How does a binder grip a site that is part helix and part exposed strand? This one, on the polyhydroxyalkanoic acid system protein from Sphingomonadaceae, mixes greasy side chains with charged ones and with backbone groups that need hydrogen-bond partners.

Target sequence: MSAPIEIELPHKLGRDAARTRIESGFGRMASYIPGGAVTEHRWNGDRLDFTVEGMGQRVAVTLDVADTNVHATFVLPAFLQMFAEPIRAKLAKDGPKLLE

Starting nanobody: QVQLVESGGGLVQAGGSLRLSCAASGRIFELYLRGWYRQAPGKQRELVAAIIDDLKLIYGDFVKGRFTISRGNAKNTVYLQMNSLSVEDTAVYYCAAGSNWFAPEMYRSSDFAAYWGQGTQVTVSS

Backbone model:
Amino acid sequence: MSAPIEIELPHKLGRDAARTRIESGFGRMASYIPGGAVTEHRWNGDRLDFTVEGMGQRVAVTLDVADTNVHATFVLPAFLQMFAEPIRAKLAKDGPKLLE
Amino acid sequence: QVQLVESGGGLVQAGGSLRLSCAASGRIFELYLRGWYRQAPGKQRELVAAIIDDLKLIYGDFVKGRFTISRGNAKNTVYLQMNSLSVEDTAVYYCAAGSNWFAPEMYRSSDFAAYWGQGTQVTVSS
């Protein structure tokens, strides 16, 4: 089990608007995983959990929506650890765009 | 701007066939999802068929092998061949397009398509 990728995505939308933006745009995060596609998702309150499958592997993603930020967590299997830094870079660069 | 225009709908007798066409125009170079959904009166919009990445196919459970989605020679056109039609297939059929961010099974929900045509009526008479 490898350490998760965690990053804070700041926003000025407020929780409800941020949740709406996440609902419409979260699927784009599958593109951060080579060959990735969302296979399942579930909201529980202000937390969105979804799974990205790519290269025969499953990546669990959690987005915790708060009033001024979204906490993103990507749990990569060991086989995909060589992609951890590229994924973090894309999340840092493109993630905030979901909340603009 | 993306525009989707359906054609080929109409009235057909039960057991008959129809071929629907969907032409896309505008910024179509990133339309990795192309599909068909339908809506009968009083029902929710449901998946008929979709192609993702010009390769992955998914069909609604009700299709049972009767319908085939395909790409035309022109990249901007998608077809739905509908055979062995029954009165239960009467509905407005919508062309749809969008990203490839989701696995095929997710597109059973119309919520994950981004662009829609105005729809074409298919009416199957007994």

The structures and effects described here are computed predictions, judged at the interface, and none is measured. Numbering runs sequentially along each chain, and every mutation lies in the nanobody's CDR3 loop.

## F102A

Binder F102 rests against target F26, G27 and V38. Is the F102A variant worse at binding than the starting design?

Prediction: Yes, far worse, with no reliable binding pose. A methyl group probably cannot fill the space the ring occupies between helix and strand.

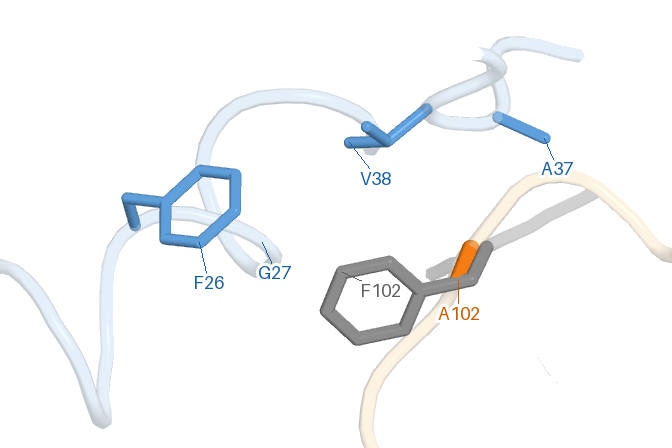
F102A overlaid on the earlier pose, with the old side chain gray, the new one orange, and target F26, G27, A37 and V38 blue. Only one of the repeated predictions is pictured each time, with dashes for its possible hydrogen bonds; some don't hold up in repeat predictions, and the text doesn't count them.

## A103L

Binder A103 touches target T39 and hydrogen-bonds, backbone to backbone, with target V38. What does A103L do to the interaction?

Prediction: It loosens it greatly, leaving the nanobody's placement uncertain. Leucine's bulk may push the paired backbones apart.

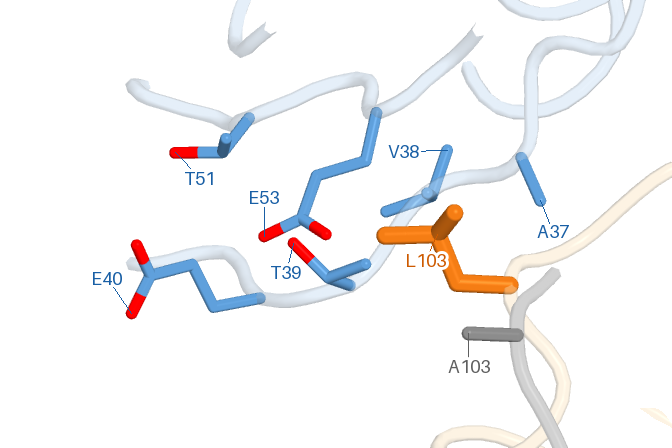
A103L overlaid on the earlier pose, near target A37, V38, T39 and E40.

## F112Y

Binder F112 lies against target F26 and H41. Is F112Y likely to make the nanobody stickier?

Prediction: Yes, likely stickier, and it becomes the best design so far. Y112 leaves target F26 but stays against H41 and hydrogen-bonds to it. That bond may outweigh the contacts lost elsewhere, between binder F102 and target G27, and between binder M106 and target E40 and H41.

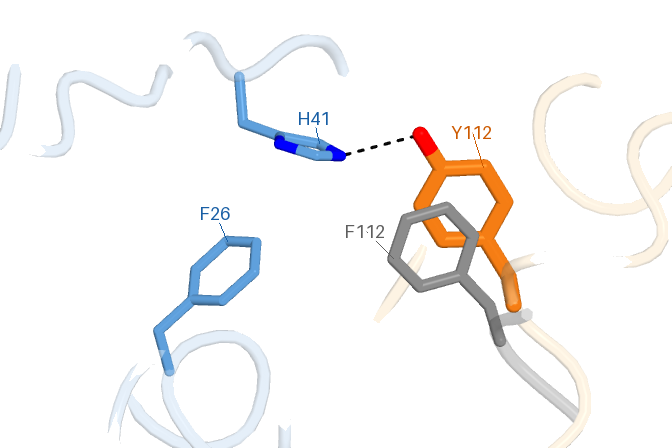
F112Y beside target F26 and H41.

## F102M

Binder F102 now touches target F26 and V38. Would adding F102M give a stronger or a weaker candidate?

Prediction: Much weaker, it seems. The pose shifts, and M102 reaches only target V38. Binder A103 and M106 lose contact with target T39 and V38 respectively, and binder Y112 loses its hydrogen bond. Flexible methionine apparently cannot replace a flat ring.

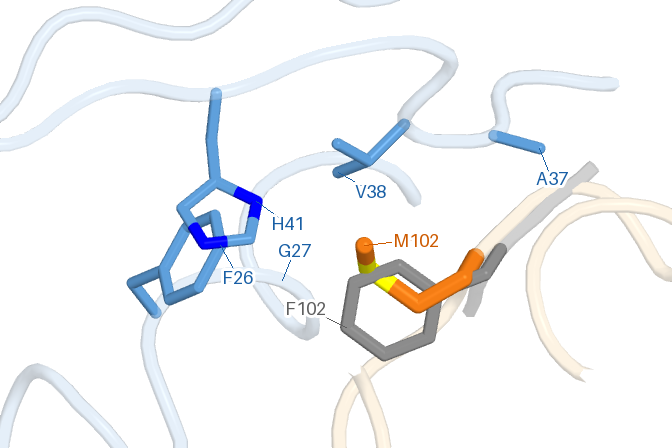
F102M among target F26, G27, A37, V38 and H41.

## M106Y

Binder M106 sits against target V38 and T39. Is the M106Y variant worse at binding than the best design so far?

Prediction: No, it is better, and M106Y is carried forward with F112Y. Y106 lies along target V38 through H41, hydrogen-bonding to the backbone of E40 and H41 and to the H41 side chain. Tyrosine's broad ring and polar tip plausibly suit this strand. Binder F102 also regains target G27, while binder Y112 loses its hold on H41.

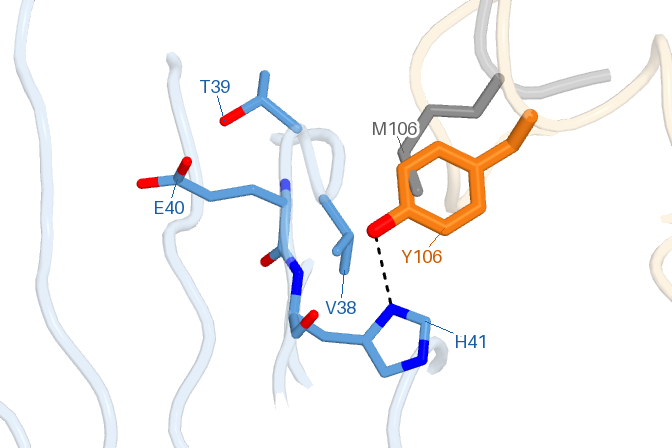
M106Y beside target V38, T39, E40 and H41.

## Y106G

Binder Y106 covers target V38 through H41. What does Y106G do to the interaction?

Prediction: It loosens it sharply, and no dependable complex emerges. Glycine removes both ring and hydroxyl, and may also make the loop floppier.

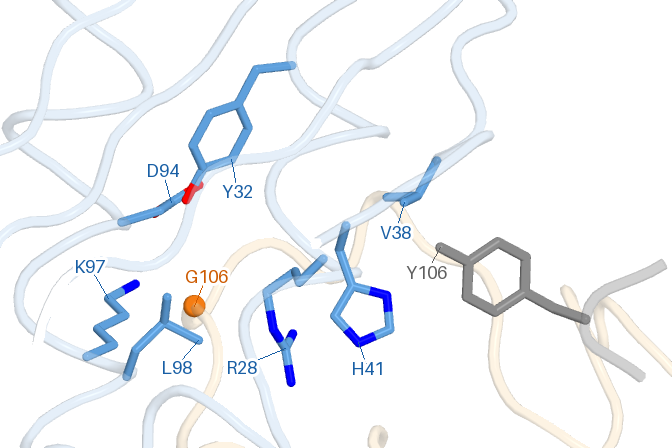
Y106G overlaid on the earlier pose, with target residues including R28, Y32, V38 and H41.

## W101V

Binder W101 leans on target G27 and R28, and its backbone hydrogen-bonds with that of target V38. Is W101V likely to make the nanobody stickier?

Prediction: No, likely far less sticky, with its position on the target unresolved. Short, branched valine probably cannot cover the helix as tryptophan's wide face does.

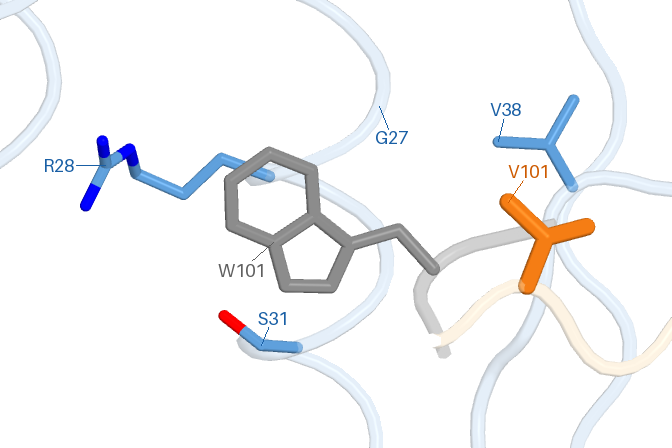
W101V overlaid on the earlier pose, near target G27, R28, S31 and V38.

## F102L

In the best design so far, binder F102 meets target F26, G27 and V38. Would the F102L variant be a stronger or a weaker candidate?

Prediction: Far weaker, it seems, and without a trustworthy pose. Leucine is also greasy, which suggests that shape matters here along with hydrophobicity.

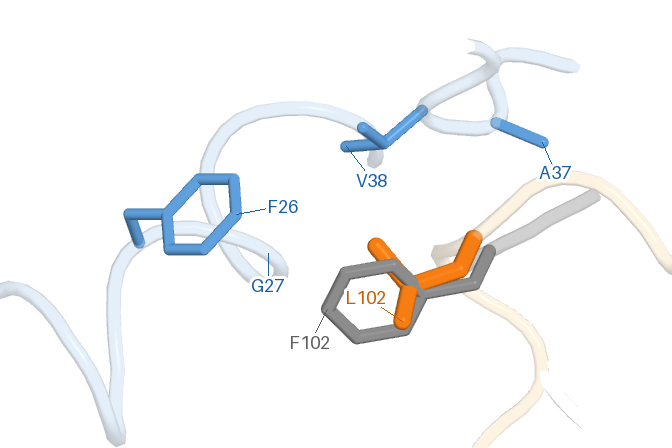
F102L overlaid on the earlier pose, near target F26, G27, A37 and V38.

## Y106A

Binder Y106 lines the target strand, hydrogen-bonding to its E40 and H41. Is the Y106A variant worse at binding than the best design so far?

Prediction: Yes, far worse, with no settled fit. Alanine is less flexible than glycine yet also fares badly, pointing to the missing side chain as the likely cause in both.

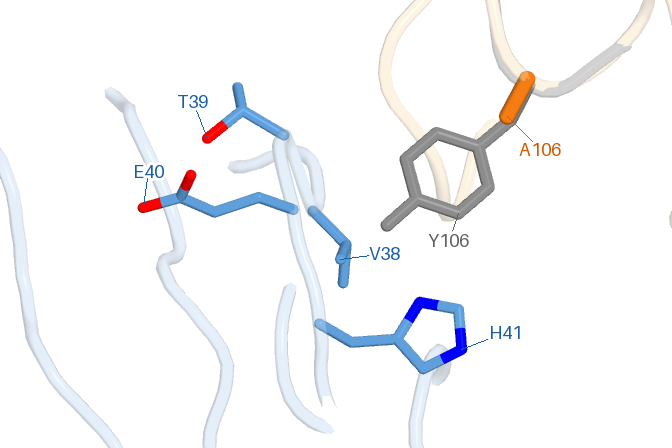
Y106A overlaid on the earlier pose, near target V38, T39, E40 and H41.

## N100G

Binder N100 only grazes target G36 and A37. What does N100G do to the interaction?

Prediction: It loosens it. G100 brushes target G27 and R28 instead. Binder E30 gains a salt bridge with target R28, and binder S99 a hydrogen bond to the backbone of target S24, but binder W101 loses target G27. A more flexible loop may cost more than these new polar contacts repay.

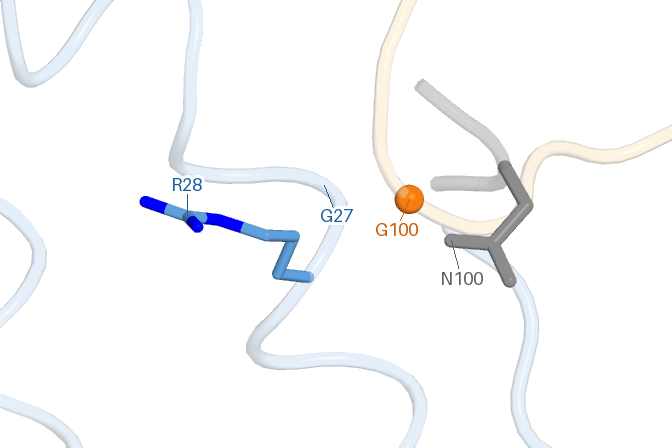
N100G near target G27 and R28, with the old binder overlaid on the new pose.

## F102D

Binder F102 nestles among target F26, G27 and V38. Is F102D likely to make the nanobody stickier?

Prediction: No, likely much less sticky, and no convincing pose appears. Aspartate lacks the ring, and burying its charge among nonpolar neighbours is probably costly.

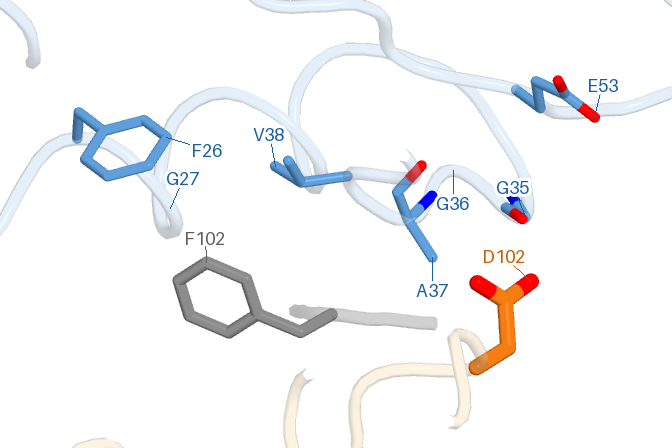
F102D overlaid on the earlier pose, with target residues including F26, G27 and V38.

## F102H

The ring of binder F102 contacts target F26, G27 and V38. Would the F102H variant be a stronger or a weaker candidate?

Prediction: Much weaker, it seems, with the binding geometry in doubt. Histidine is flat and aromatic, but presumably too small or too polar for this patch.

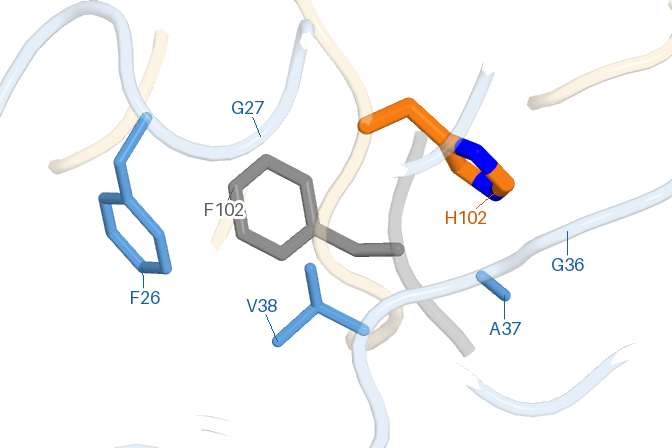
F102H among target F26, G27, G36, A37 and V38.

## N100F

Binder N100 sits at the fringe of target G36 and A37. Is the N100F variant worse at binding than the best design so far?

Prediction: Yes, far worse, and it cannot be placed reliably. Asparagine's faint contacts do not explain this, though a bulky ring might distort the loop.

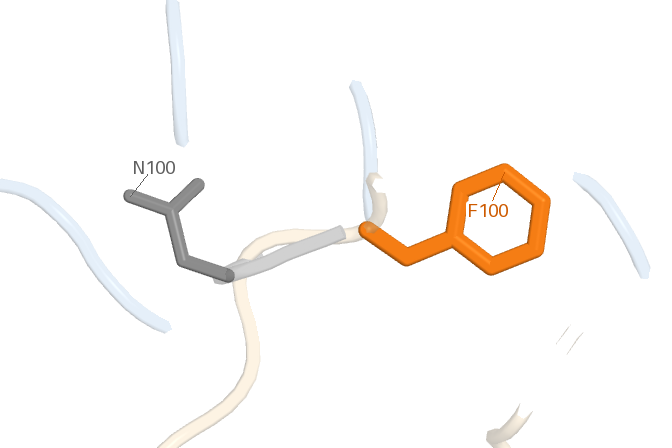
N100F overlaid on the earlier pose, with no target residue close enough to draw.

## A103N

Binder A103 adjoins target T39 and pairs with the backbone of target V38. What does A103N do to the interaction?

Prediction: It loosens it severely, leaving no clear bound arrangement. Polar asparagine fares like greasy leucine, so size is the likelier problem.

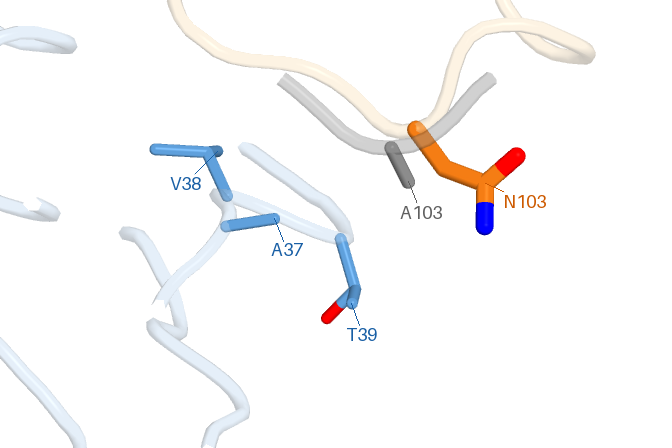
A103N beside target A37, V38 and T39.

## F102K

Binder F102 bridges the target's helix, at F26 and G27, and its strand, at V38. Is F102K likely to make the nanobody stickier?

Prediction: No, likely far less sticky, with no credible pose. Lysine's flexible chain and positive charge seem poorly matched to this nonpolar spot.

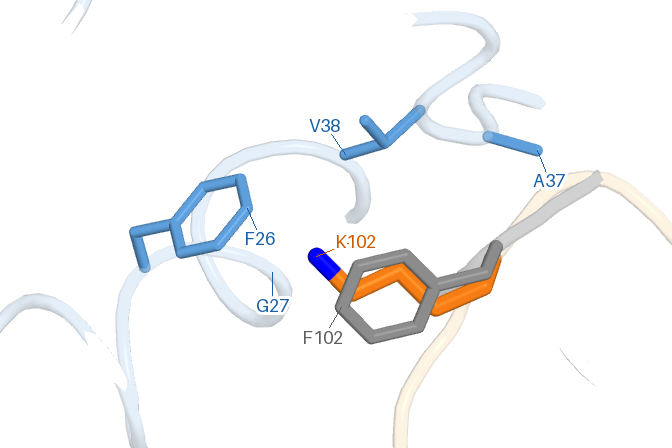
F102K overlaid on the earlier pose, near target F26, G27, A37 and V38.

## N100D

Binder N100 makes only glancing contact with target G36 and A37. Would the N100D variant be a stronger or a weaker candidate?

Prediction: Far weaker, it seems, and its placement is uncertain. Again the contacts offer no explanation. Aspartate nearly matches asparagine in shape, so the added charge or the lost hydrogen-bond donor may unsettle the loop.

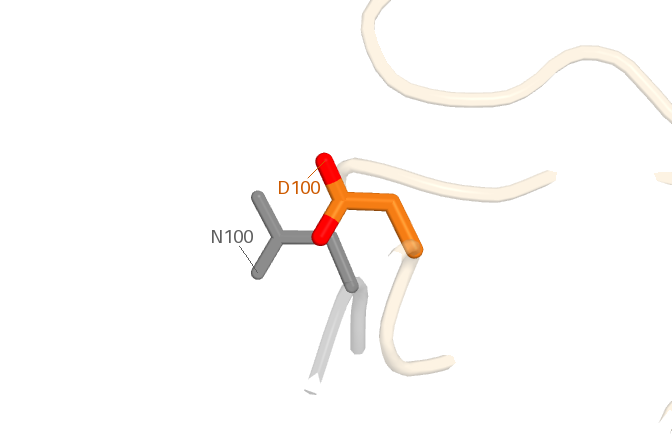
N100D overlaid on the earlier pose, with no target residue near enough to show.

## What does this target want from a binder?

The best design overall carries F112Y and M106Y. It is predicted to bind far better than the starting nanobody, with a confidently modelled interface.

Final sequence: QVQLVESGGGLVQAGGSLRLSCAASGRIFELYLRGWYRQAPGKQRELVAAIIDDLKLIYGDFVKGRFTISRGNAKNTVYLQMNSLSVEDTAVYYCAAGSNWFAPEYYRSSDYAAYWGQGTQVTVSS

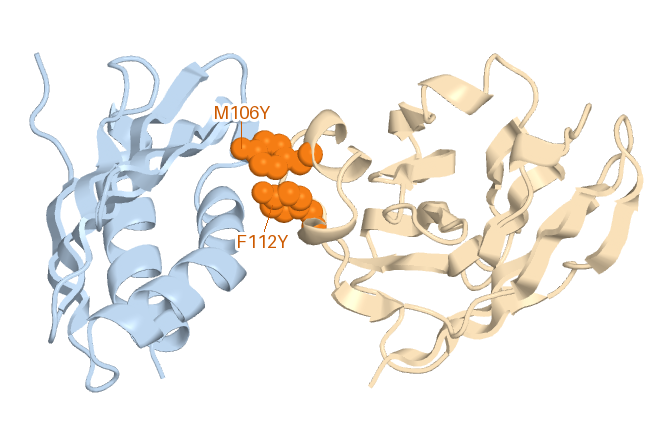
The final complex, with the target pale blue, the binder pale orange, and the F112Y and M106Y side chains as orange spheres.

The predictions favor a CDR3 loop that pairs with the backbone of target V38 through binder W101 and A103, while aromatic side chains cover the surrounding surface. Binder position 101 suits a broad ring against target G27 and R28. Position 102 prefers phenylalanine, against target F26, G27 and V38, over every replacement tried, and position 103 does best staying small. At 106, tyrosine adds hydrogen bonds to target E40 and H41 while lying along the strand.

Binder Y112 helps when introduced but no longer contacts the target in the final model, so its continued value is uncertain. The predictions argue against shrinking binder positions 101 or 106, enlarging 103, or putting aliphatic, polar or charged side chains at 102. They also favor keeping binder N100, which appears to matter although it scarcely meets the target.